The target is a META domain-containing protein from Hydrogenimonas, possibly one domain of a longer chain, and the binder is a nanobody of 114 residues. Both are numbered sequentially along the chains shown.

Target sequence: MLKMFLAGCVAILYFTGCAQQPKPVQHVVETVHIEGKRWQLMSFGNHAMVVPQNAWMLLHNERYEGFAGCNGLGGSYEKDGKTIHFAMDPHTMLACPDIKGENEFRKRLLEVDAYDFEDGMLVLKRNGEKSLLFMEFEK

Starting binder, the first baseline: QVQLVESGGGLVQAGGSLRLSCAASGSYSVNHLMGWYRQAPGKQRELVAAINQDNRSNYADSVKGRFTLSRDNAKNTVYLQMNSLKPEDTAVYYCNVLEEDGYWGQGTQVTVSS

In silico complex, binder last:
Amino acid sequence: MLKMFLAGCVAILYFTGCAQQPKPVQHVVETVHIEGKRWQLMSFGNHAMVVPQNAWMLLHNERYEGFAGCNGLGGSYEKDGKTIHFAMDPHTMLACPDIKGENEFRKRLLEVDAYDFEDGMLVLKRNGEKSLLFMEFEK
Amino acid sequence: QVQLVESGGGLVQAGGSLRLSCAASGSYSVNHLMGWYRQAPGKQRELVAAINQDNRSNYADSVKGRFTLSRDNAKNTVYLQMNSLKPEDTAVYYCNVLEEDGYWGQGTQVTVSS
């Protein structure tokens, strides 16, 4: 059962709160919150397996780079509003203890179709379900 | 659905310690990414600390070195040990599962007096 956090919108509906208003200017930079930071993978969302120990990514100028555990991670992404899609460059496939987690990370990354930023977490989603959950790299 | 109950809050003087408990039941799994949040009056709720299934944890800068997350899988409980408490740590503390949309519980009040 979902909590209706959005109940406030009902009170100011149709004209003030939920208005699909093409609002112009100063909030253009909200999408930049996810770029320029190193994001550590913390969860696969559905508890299917342990995440790789050294898995992270950084997004910058429609390119991403990082580490999937023991192999490099990188490629391009396209972002439009809340939608996002990743494409992956060729990469090495060194055998390592985290290879199952690496394969899952890569698979999910190619499957995500949206993102959200929730309480300091970057959440990548597939068909509305949380798939990859990241926290900003602890210094 | 995972069901979570926070406890262990109270009034403590600055420099003191408290241990918060998050007792889980229902569809709880040790594989859940568990987090503690706090909300001070007039402020947005913030993620304070999170711990995953592999016991990797991440902390907000404001609490690093003072707060420690741990899990007791036998009791399905996550603990937040809070040491060297400061007045700015005063807030209602909530636990939750970060992977699922869910309900916020009542939380547990922590008040740190100077």

None of what follows is measured: the structures and the effects on binding alike come from a structure prediction model and its scoring of the interface.

In the computed complex, the nanobody sits against target strands rich in methionine and the loops beside them. From CDR1, Leu33 packs on the target's Met42 and Ser43, while Asn31 and His32 meet His47. Framework residue Leu47 rests on Met121 and Met135, and Tyr37 on Asp119. In CDR2, Arg56 hydrogen-bonds through its side chain to the backbone of Pro52 and Gln53, and Asn58 to that of Glu136. In CDR3, Leu98 covers Met121, Glu99 hydrogen-bonds to Ser43 and His47, and Asp101 forms a salt bridge with Lys130, though it also lies near the like-charged Glu118.

Each variant below is built on the baseline of the moment, and its mutations are carried forward only if it replaces that baseline.

Problem: Should glycine 102 to alanine be considered a gain-of-binding variant?

Solution: No, binding is predicted to be neutral, and the baseline stands. Residue 102 lies in CDR3 of the binder, and neither the glycine nor the alanine has a steady contact with the target. The mutation adds a single methyl group away from the interface, which probably explains why so little changes.

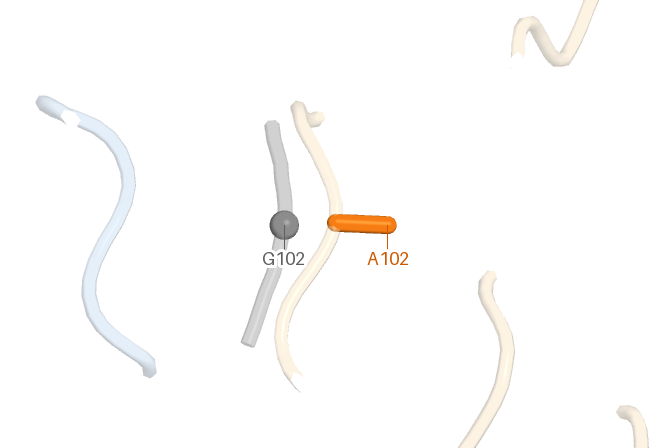
Glycine 102 to alanine, with the old side chain in gray and the new one in orange; target residues are drawn in blue in these close-ups, but none is near enough to appear here. In every panel, a dashed line is a polar contact in that particular model; only those that persist from model to model count as bonds in the text.

Problem: Suppose leucine 33 to isoleucine and aspartate 101 to glycine were present together. Would this binder be predicted to become a poorer binder of the target?

Solution: Yes, a poorer one, so the baseline is unchanged. In the baseline, Leu33 of CDR1 packs on the target's Met42 and Ser43, and Asp101 of CDR3 pairs with Lys130. The variant has no reliably predicted pose, so its new contacts cannot be read. Glycine has no charge to offer Lys130, and losing that salt bridge may contribute, but the two mutations are not separated.

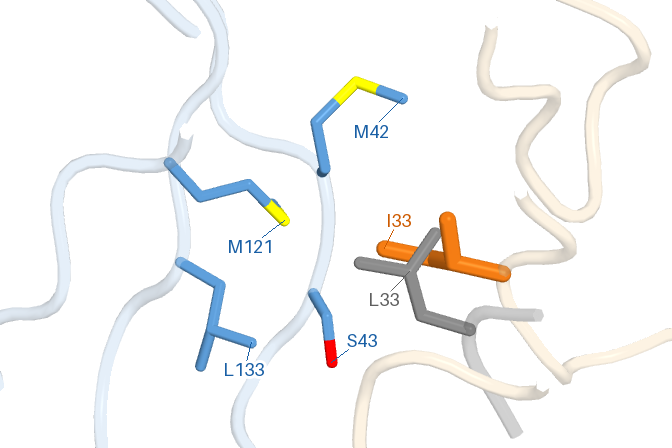
Leucine 33 to isoleucine, near the target's Met42, Ser43, Met121 and Leu133.

Problem: Hypothetically, would glutamine 53 to tyrosine make this binder worse at binding the target, or better?

Solution: Neither better nor worse, by prediction, and the baseline stays. Gln53, in CDR2, packs on the target's Val50. Tyr53 keeps that packing and adds a side-chain hydrogen bond to the backbone of Val51, while the binder's Asn58 now also packs on Glu138. An aromatic ring with a hydroxyl evidently fits here, but the contacts do not show why the additions bring no predicted gain.

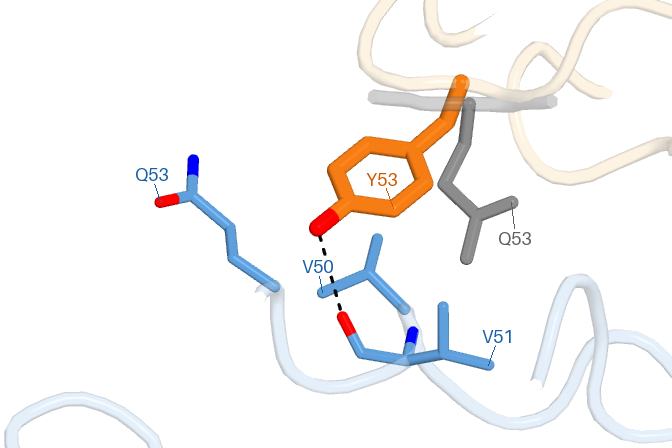
Glutamine 53 to tyrosine, near the target's Val50, Val51 and Gln53.

Problem: If you can, please tell me: with glutamine 53 to leucine and arginine 56 to glutamate together, is the binder predicted to become less sticky toward the target?

Solution: Yes, less sticky, and the baseline is kept. Both positions are in CDR2. Gln53 packs on the target's Val50, while Arg56 packs on the target's Gln53 and hydrogen-bonds to the backbone of Pro52 and Gln53. No trustworthy pose emerges for the variant. Swapping a long basic side chain for a shorter acidic one plausibly forfeits Arg56's contacts, but the share owed to each mutation stays unknown.

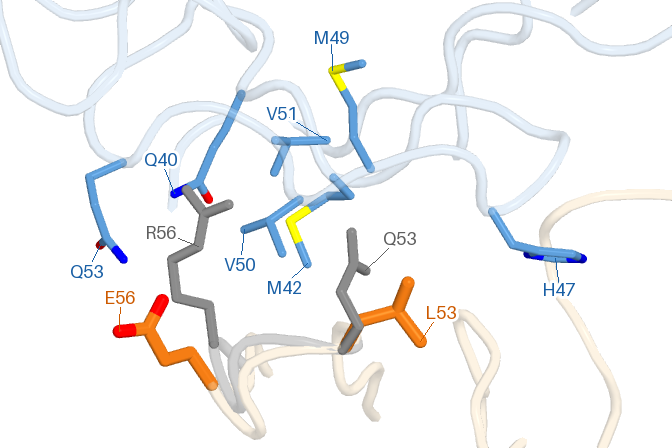
Glutamine 53 to leucine and arginine 56 to glutamate, near target residues including Met42, His47, Val50, Val51 and Gln53.

Problem: Is the tyrosine 59 to leucine variant predicted to be a stronger binder than the baseline?

Solution: No, it is predicted to be equivalent, and the baseline remains. Tyr59 sits at the end of CDR2 and only grazes the target's Glu138; Leu59 does the same. With so slight a contact before and after, the loss of the ring and its hydroxyl probably has little to act on.

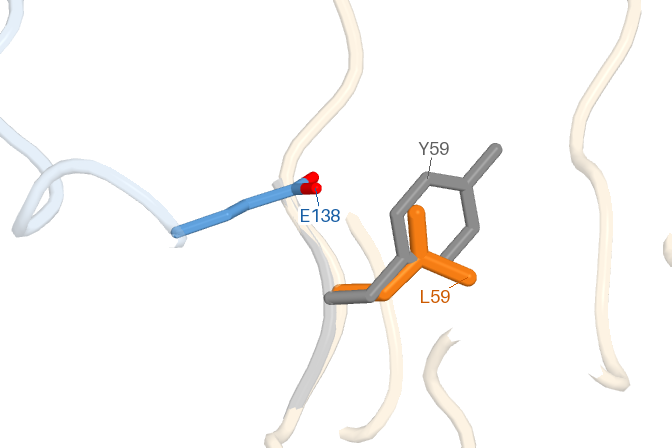
Tyrosine 59 to leucine, near the target's Glu138.

Problem: Should serine 57 to alanine be considered a gain-of-binding variant?

Solution: No, the prediction is neutral binding, with no change of baseline. Ser57, in CDR2, makes only a marginal contact with the target's Glu138, and Ala57 makes no steady one. Alanine lacks the serine's hydroxyl, but that hydroxyl seems to contribute little here.

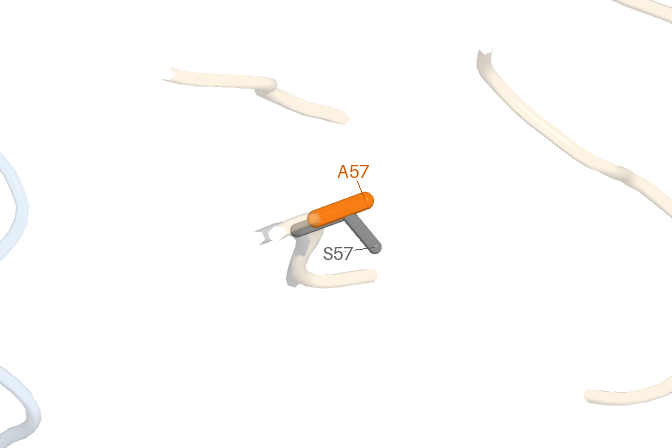
Serine 57 to alanine, with no target residue near enough to be drawn.

Problem: Suppose asparagine 52 to phenylalanine and leucine 98 to aspartate were present. Would this binder be predicted to become a poorer binder of the target?

Solution: Yes, a poorer one, and the baseline holds. Asn52 of CDR2 lightly touches the target's Met42 and Val51. Leu98 of CDR3 does more: its side chain packs on Met121, and its backbone hydrogen-bonds to Lys130. The variant's pose is too uncertain to compare contacts. A charged aspartate is a poor substitute for leucine against a methionine, which may be part of the cause, though the bulky Phe52 could equally matter.

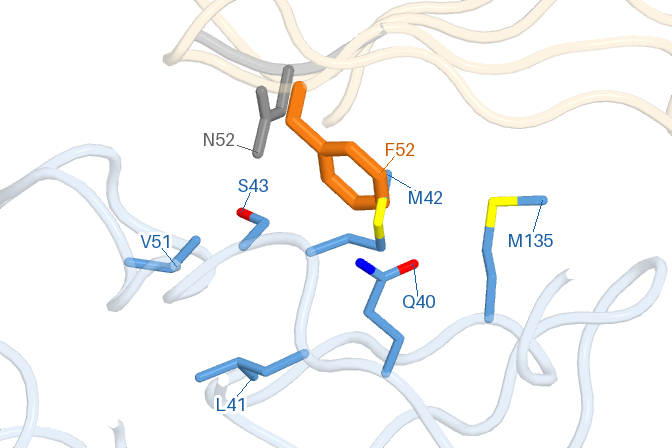
Asparagine 52 to phenylalanine, near target residues including Met42, Ser43, Val51 and Met135.

Problem: Hypothetically, would serine 57 to glycine make this binder worse at binding the target, or better?

Solution: Neither, according to the prediction, and the baseline carries on. As with alanine at this CDR2 position, the faint contact of Ser57 with the target's Glu138 disappears and nothing steady replaces it. Two small replacements now give the same neutral result, which suggests that the side chain at 57 matters little in this baseline.

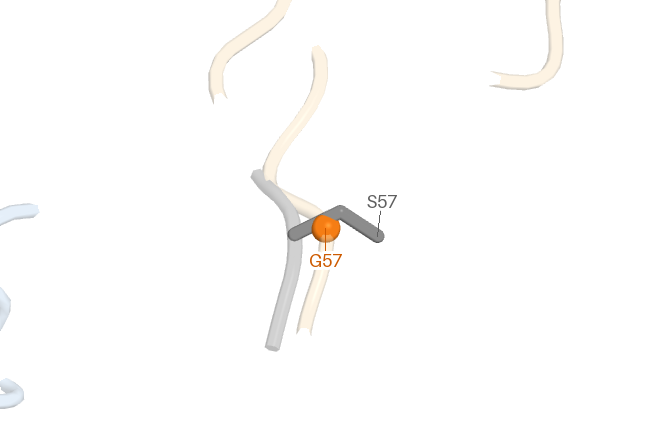
Serine 57 to glycine, with no target residue near enough to be drawn.

Problem: If you can, please tell me: with asparagine 31 to serine, glutamine 53 to tyrosine and glutamate 99 to glutamine together, is the binder predicted to become less sticky toward the target?

Solution: Yes, less sticky, so the baseline does not move. Asn31 of CDR1 packs on the target's His47, Gln53 of CDR2 on Val50, and Glu99 of CDR3 hydrogen-bonds to Ser43 and His47 while packing on Gly45 and Leu133 as well. The model settles on no dependable pose for the variant. Tyrosine 53 alone is predicted neutral, so suspicion falls on the other two mutations or on the combination. Glutamine removes the negative charge of Glu99, but nothing here proves that this is the cause.

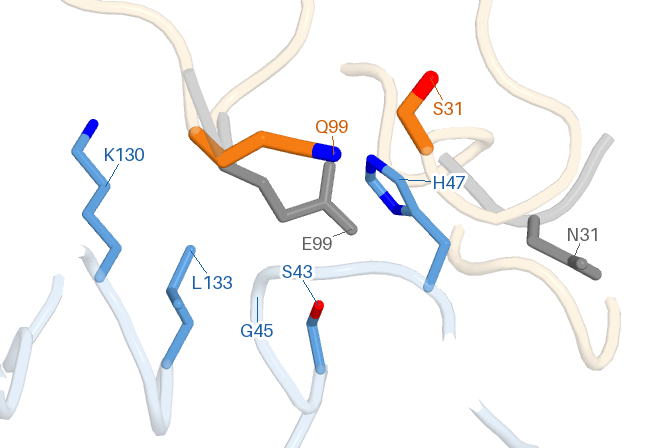
Asparagine 31 to serine and glutamate 99 to glutamine, near the target's Ser43, Gly45, His47, Lys130 and Leu133.

Problem: Is the variant with arginine 56 to leucine and glutamate 99 to serine predicted to be a stronger binder than the baseline?

Solution: Yes, stronger, and both mutations are carried into a new baseline. In CDR2, Arg56 gives up its hydrogen bonds to the backbone of the target's Pro52 and Gln53, and Leu56 packs on Gln40 and Met42 instead. In CDR3, Ser99 keeps only light contact where Glu99 had hydrogen bonds to Ser43 and His47, and the binder's His32 also loses its hydrogen bond to His47. The likeliest benefit is a nonpolar side chain meeting a nonpolar methionine, but the mutations arrive together and cannot be credited separately.

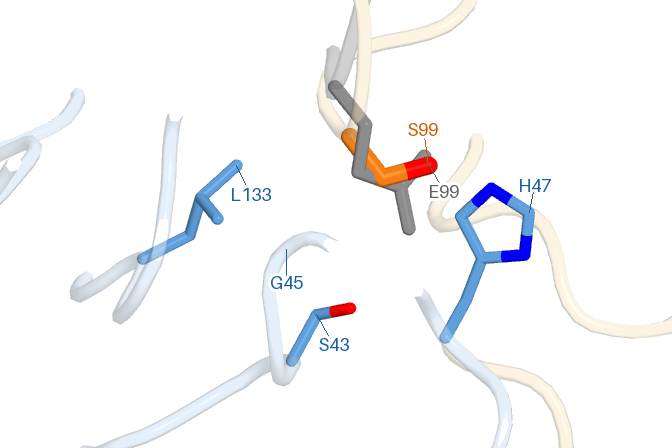
Glutamate 99 to serine, near the target's Ser43, Gly45, His47 and Leu133.

Problem: Should alanine 50 to leucine be considered a gain-of-binding variant?

Solution: No, binding is predicted to be neutral, and the baseline stays with Leu56 and Ser99. Ala50, in CDR2, lightly touches the target's Met42 and Met135, whereas Leu50 packs on Met121. The pose shifts: the binder's Leu33 gains packing on Met121 and Tyr37 a hydrogen bond to Asp119, but Leu47 loses its own packing on Met121. The larger side chain seems to trade one nonpolar contact for another.

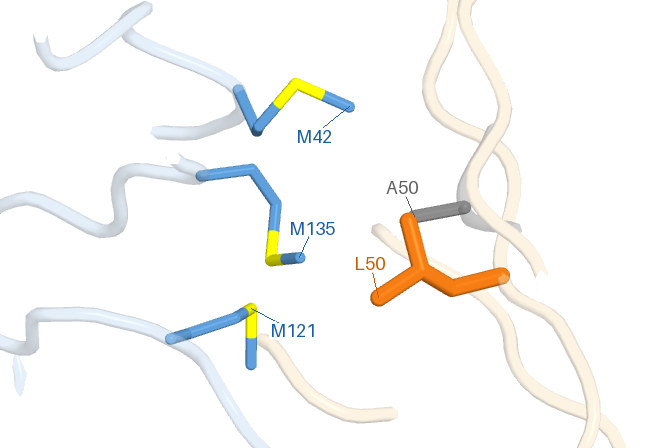
Alanine 50 to leucine, near the target's Met42, Met121 and Met135.

Problem: Suppose aspartate 54 to phenylalanine and glutamate 100 to aspartate were present. Would this binder be predicted to become a poorer binder of the target?

Solution: No, about as good as before, and the baseline is retained. In CDR2, Asp54 packs on the target's Val50, and Phe54 spreads its packing over Val50, Val51 and Gln53. In CDR3, residue 100 touches Lys130 only lightly, before and after. The pose shifts and the binder's Leu47 loses its packing on Met121, which may offset what the larger aromatic side chain gains.

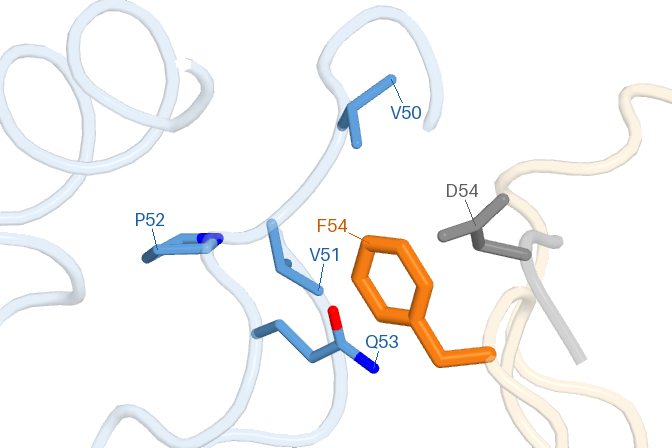
Aspartate 54 to phenylalanine, near the target's Val50, Val51, Pro52 and Gln53.

Problem: Hypothetically, would glycine 102 to threonine make this binder worse at binding the target, or better?

Solution: Better, and by a large predicted margin; Thr102 joins Leu56 and Ser99 in the new baseline. Like Gly102, Thr102 has no steady contact with the target, so any benefit must be indirect. The pose shifts, and other binder residues gain: the side chains of Gln53 and Asn58 hydrogen-bond to the backbone of His47 and Met135, and Ser99 packs on Gly45. Threonine is less flexible than glycine and may steady CDR3, but the contacts cannot confirm this.

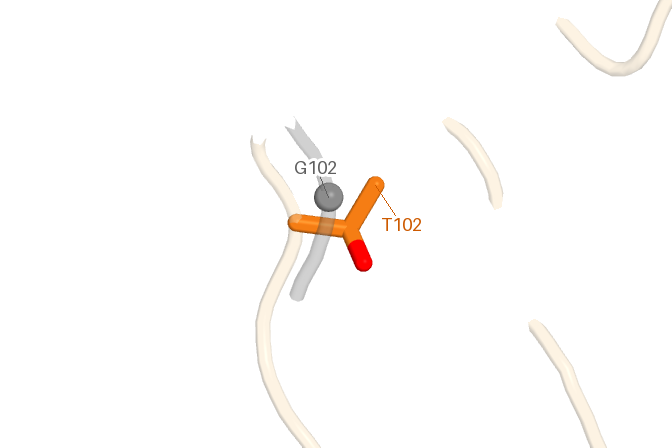
Glycine 102 to threonine, with no target residue near enough to be drawn.

Problem: If you can, please tell me: with asparagine 31 to serine, aspartate 54 to tyrosine and serine 57 to alanine together, is the binder predicted to become less sticky toward the target?

Solution: Yes, less sticky, so none of the three is kept. Yet the contacts do not simply vanish. Ser31 hydrogen-bonds to the target's Ser43, His47 and Ala48, and Tyr54 exchanges packing on Val50 for packing on Val51 and Gln53, plus a hydrogen bond to the backbone of Val51. Residue 57 still makes only slight contact. The pose shifts, and the binder's Leu47 leaves Gly120 and Met121 for Asp119. Losing a nonpolar contact with methionine may hurt, but the contacts do not settle the matter or single out a mutation.

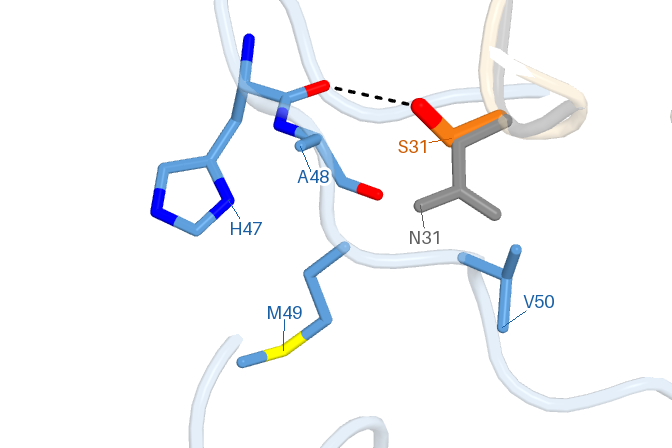
Asparagine 31 to serine, near the target's His47, Ala48, Met49 and Val50.

Problem: Is the variant with valine 30 to glutamate, asparagine 31 to serine and leucine 98 to isoleucine predicted to be a stronger binder than the baseline?

Solution: Yes, stronger, and all three mutations are carried forward. Glu30 has no steady contact with the target, just like Val30. Ser31 still packs on Asn46, His47 and Ala48 and adds side-chain hydrogen bonds to the backbone of Gly45 and His47. Ile98 keeps packing on Met121, though its backbone no longer hydrogen-bonds to Lys130. Elsewhere Leu33 gains Met121, and Leu56 gains Val51 and Gln53, while the binder's Gln53 loses hydrogen bonds to the backbone of His47 and Met49. The added nonpolar packing plausibly outweighs those losses; which mutation brings it about is unresolved.

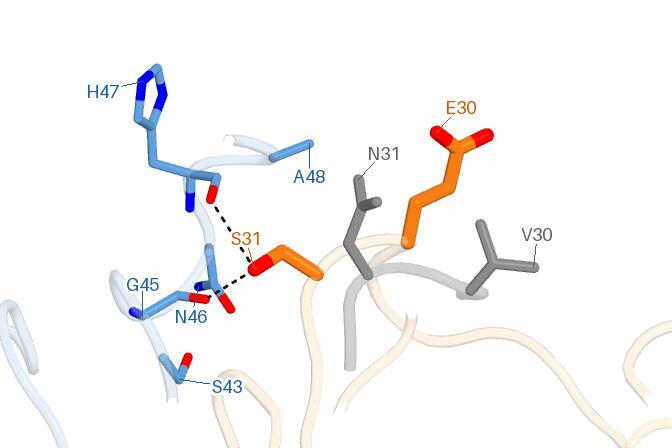
Valine 30 to glutamate and asparagine 31 to serine, near the target's Ser43, Gly45, Asn46, His47 and Ala48.

Problem: Should leucine 33 to phenylalanine, isoleucine 98 to leucine and threonine 102 to leucine, taken together, be considered a gain-of-binding variant?

Solution: No, it is predicted to lose binding, and heavily; the baseline stays. Leu33 packs on the target's Met42, Ser43, Met121 and Leu133, whereas Phe33 meets Met42, Met135 and Phe137. Leu98 packs on Met42 and Ser43 instead of Met121, which Leu102 now covers. The binder thus adopts a different pose. Nonpolar contacts remain plentiful, so their mere presence is not enough; the added bulk at 33 and 102 may force the rearrangement, but no single mutation can be blamed.

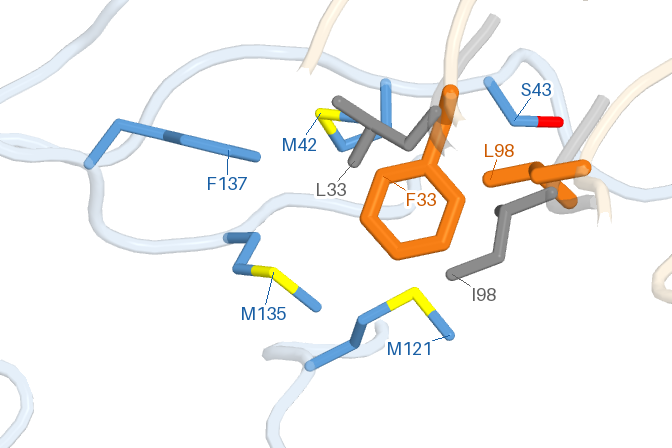
Leucine 33 to phenylalanine and isoleucine 98 to leucine, near the target's Met42, Ser43, Met121, Met135 and Phe137.

Problem: Suppose leucine 56 to asparagine, serine 57 to alanine and serine 99 to leucine were present. Would this binder be predicted to become a poorer binder of the target?

Solution: Yes, a poorer one, and the baseline is untouched. Leu56 packs on the target's Met42, Val51 and Gln53; Asn56 has hydrogen bonds to Gln53 and the backbone of Val51 in its place. Ser99 hydrogen-bonds through its backbone to Lys130, a bond missing with Leu99. Residue 57 touches Gln40 and Met42 lightly either way. Polar asparagine probably suits Met42 less well than leucine does, though the change at 99 may weigh as much.

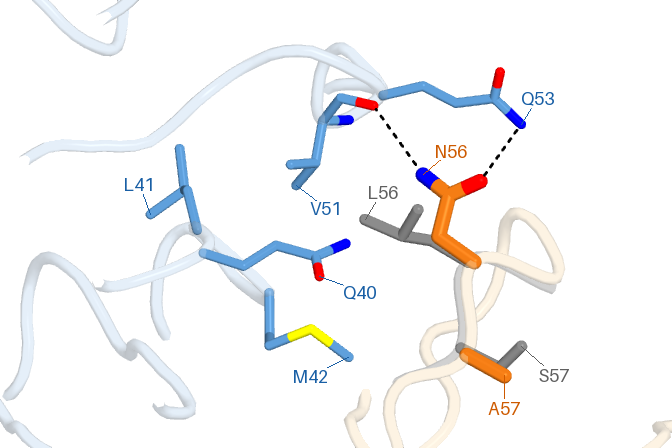
Leucine 56 to asparagine and serine 57 to alanine, near the target's Gln40, Leu41, Met42, Val51 and Gln53.

The last baseline is therefore the best design overall. It carries Glu30, Ser31, Leu56, Ile98, Ser99 and Thr102, and is predicted to bind far better than the starting binder, with a confidently modelled interface.

Final binder: QVQLVESGGGLVQAGGSLRLSCAASGSYSESHLMGWYRQAPGKQRELVAAINQDNLSNYADSVKGRFTLSRDNAKNTVYLQMNSLKPEDTAVYYCNVISEDTYWGQGTQVTVSS

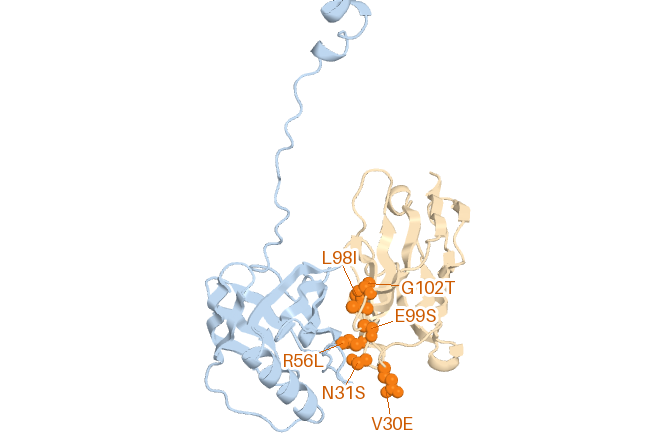
The whole final complex, with the target in pale blue, the binder in pale orange, and the side chains that differ from the start as orange spheres.

What, then, does this target want from a binder? The predictions favor nonpolar side chains over its methionines: Leu33, Leu47, Leu56 and Ile98 together cover Met42, Met121 and Met135. Leucine at 56 appears in a gain, while glutamate and asparagine there appear only in losing combinations. At 98, leucine and isoleucine both occur in good designs, and aspartate is best avoided. At 33, leucine is the safe choice, since isoleucine and phenylalanine occur only in losses, though never alone.

Around the nonpolar center, small or polar residues serve better. Ser31 and Glu100 meet the loop at Gly45 to Ala48, Asn58 reaches Gln40 and Glu136, and the backbone of Ser99 bonds to Lys130. Serine at 31 belongs to losing and winning combinations alike, so its own value is open. Serine at 99 is favored over the glutamine and leucine tried there, again without isolation.

Threonine at 102 is the clearest single lesson: it improves the prediction greatly without touching the target, whereas alanine, tried in the starting binder, does nothing. Positions 57 and 59 tolerate the single changes tried and offer little to gain. Above all, the predictions warn against bulk that displaces the pose, even when it brings new contacts.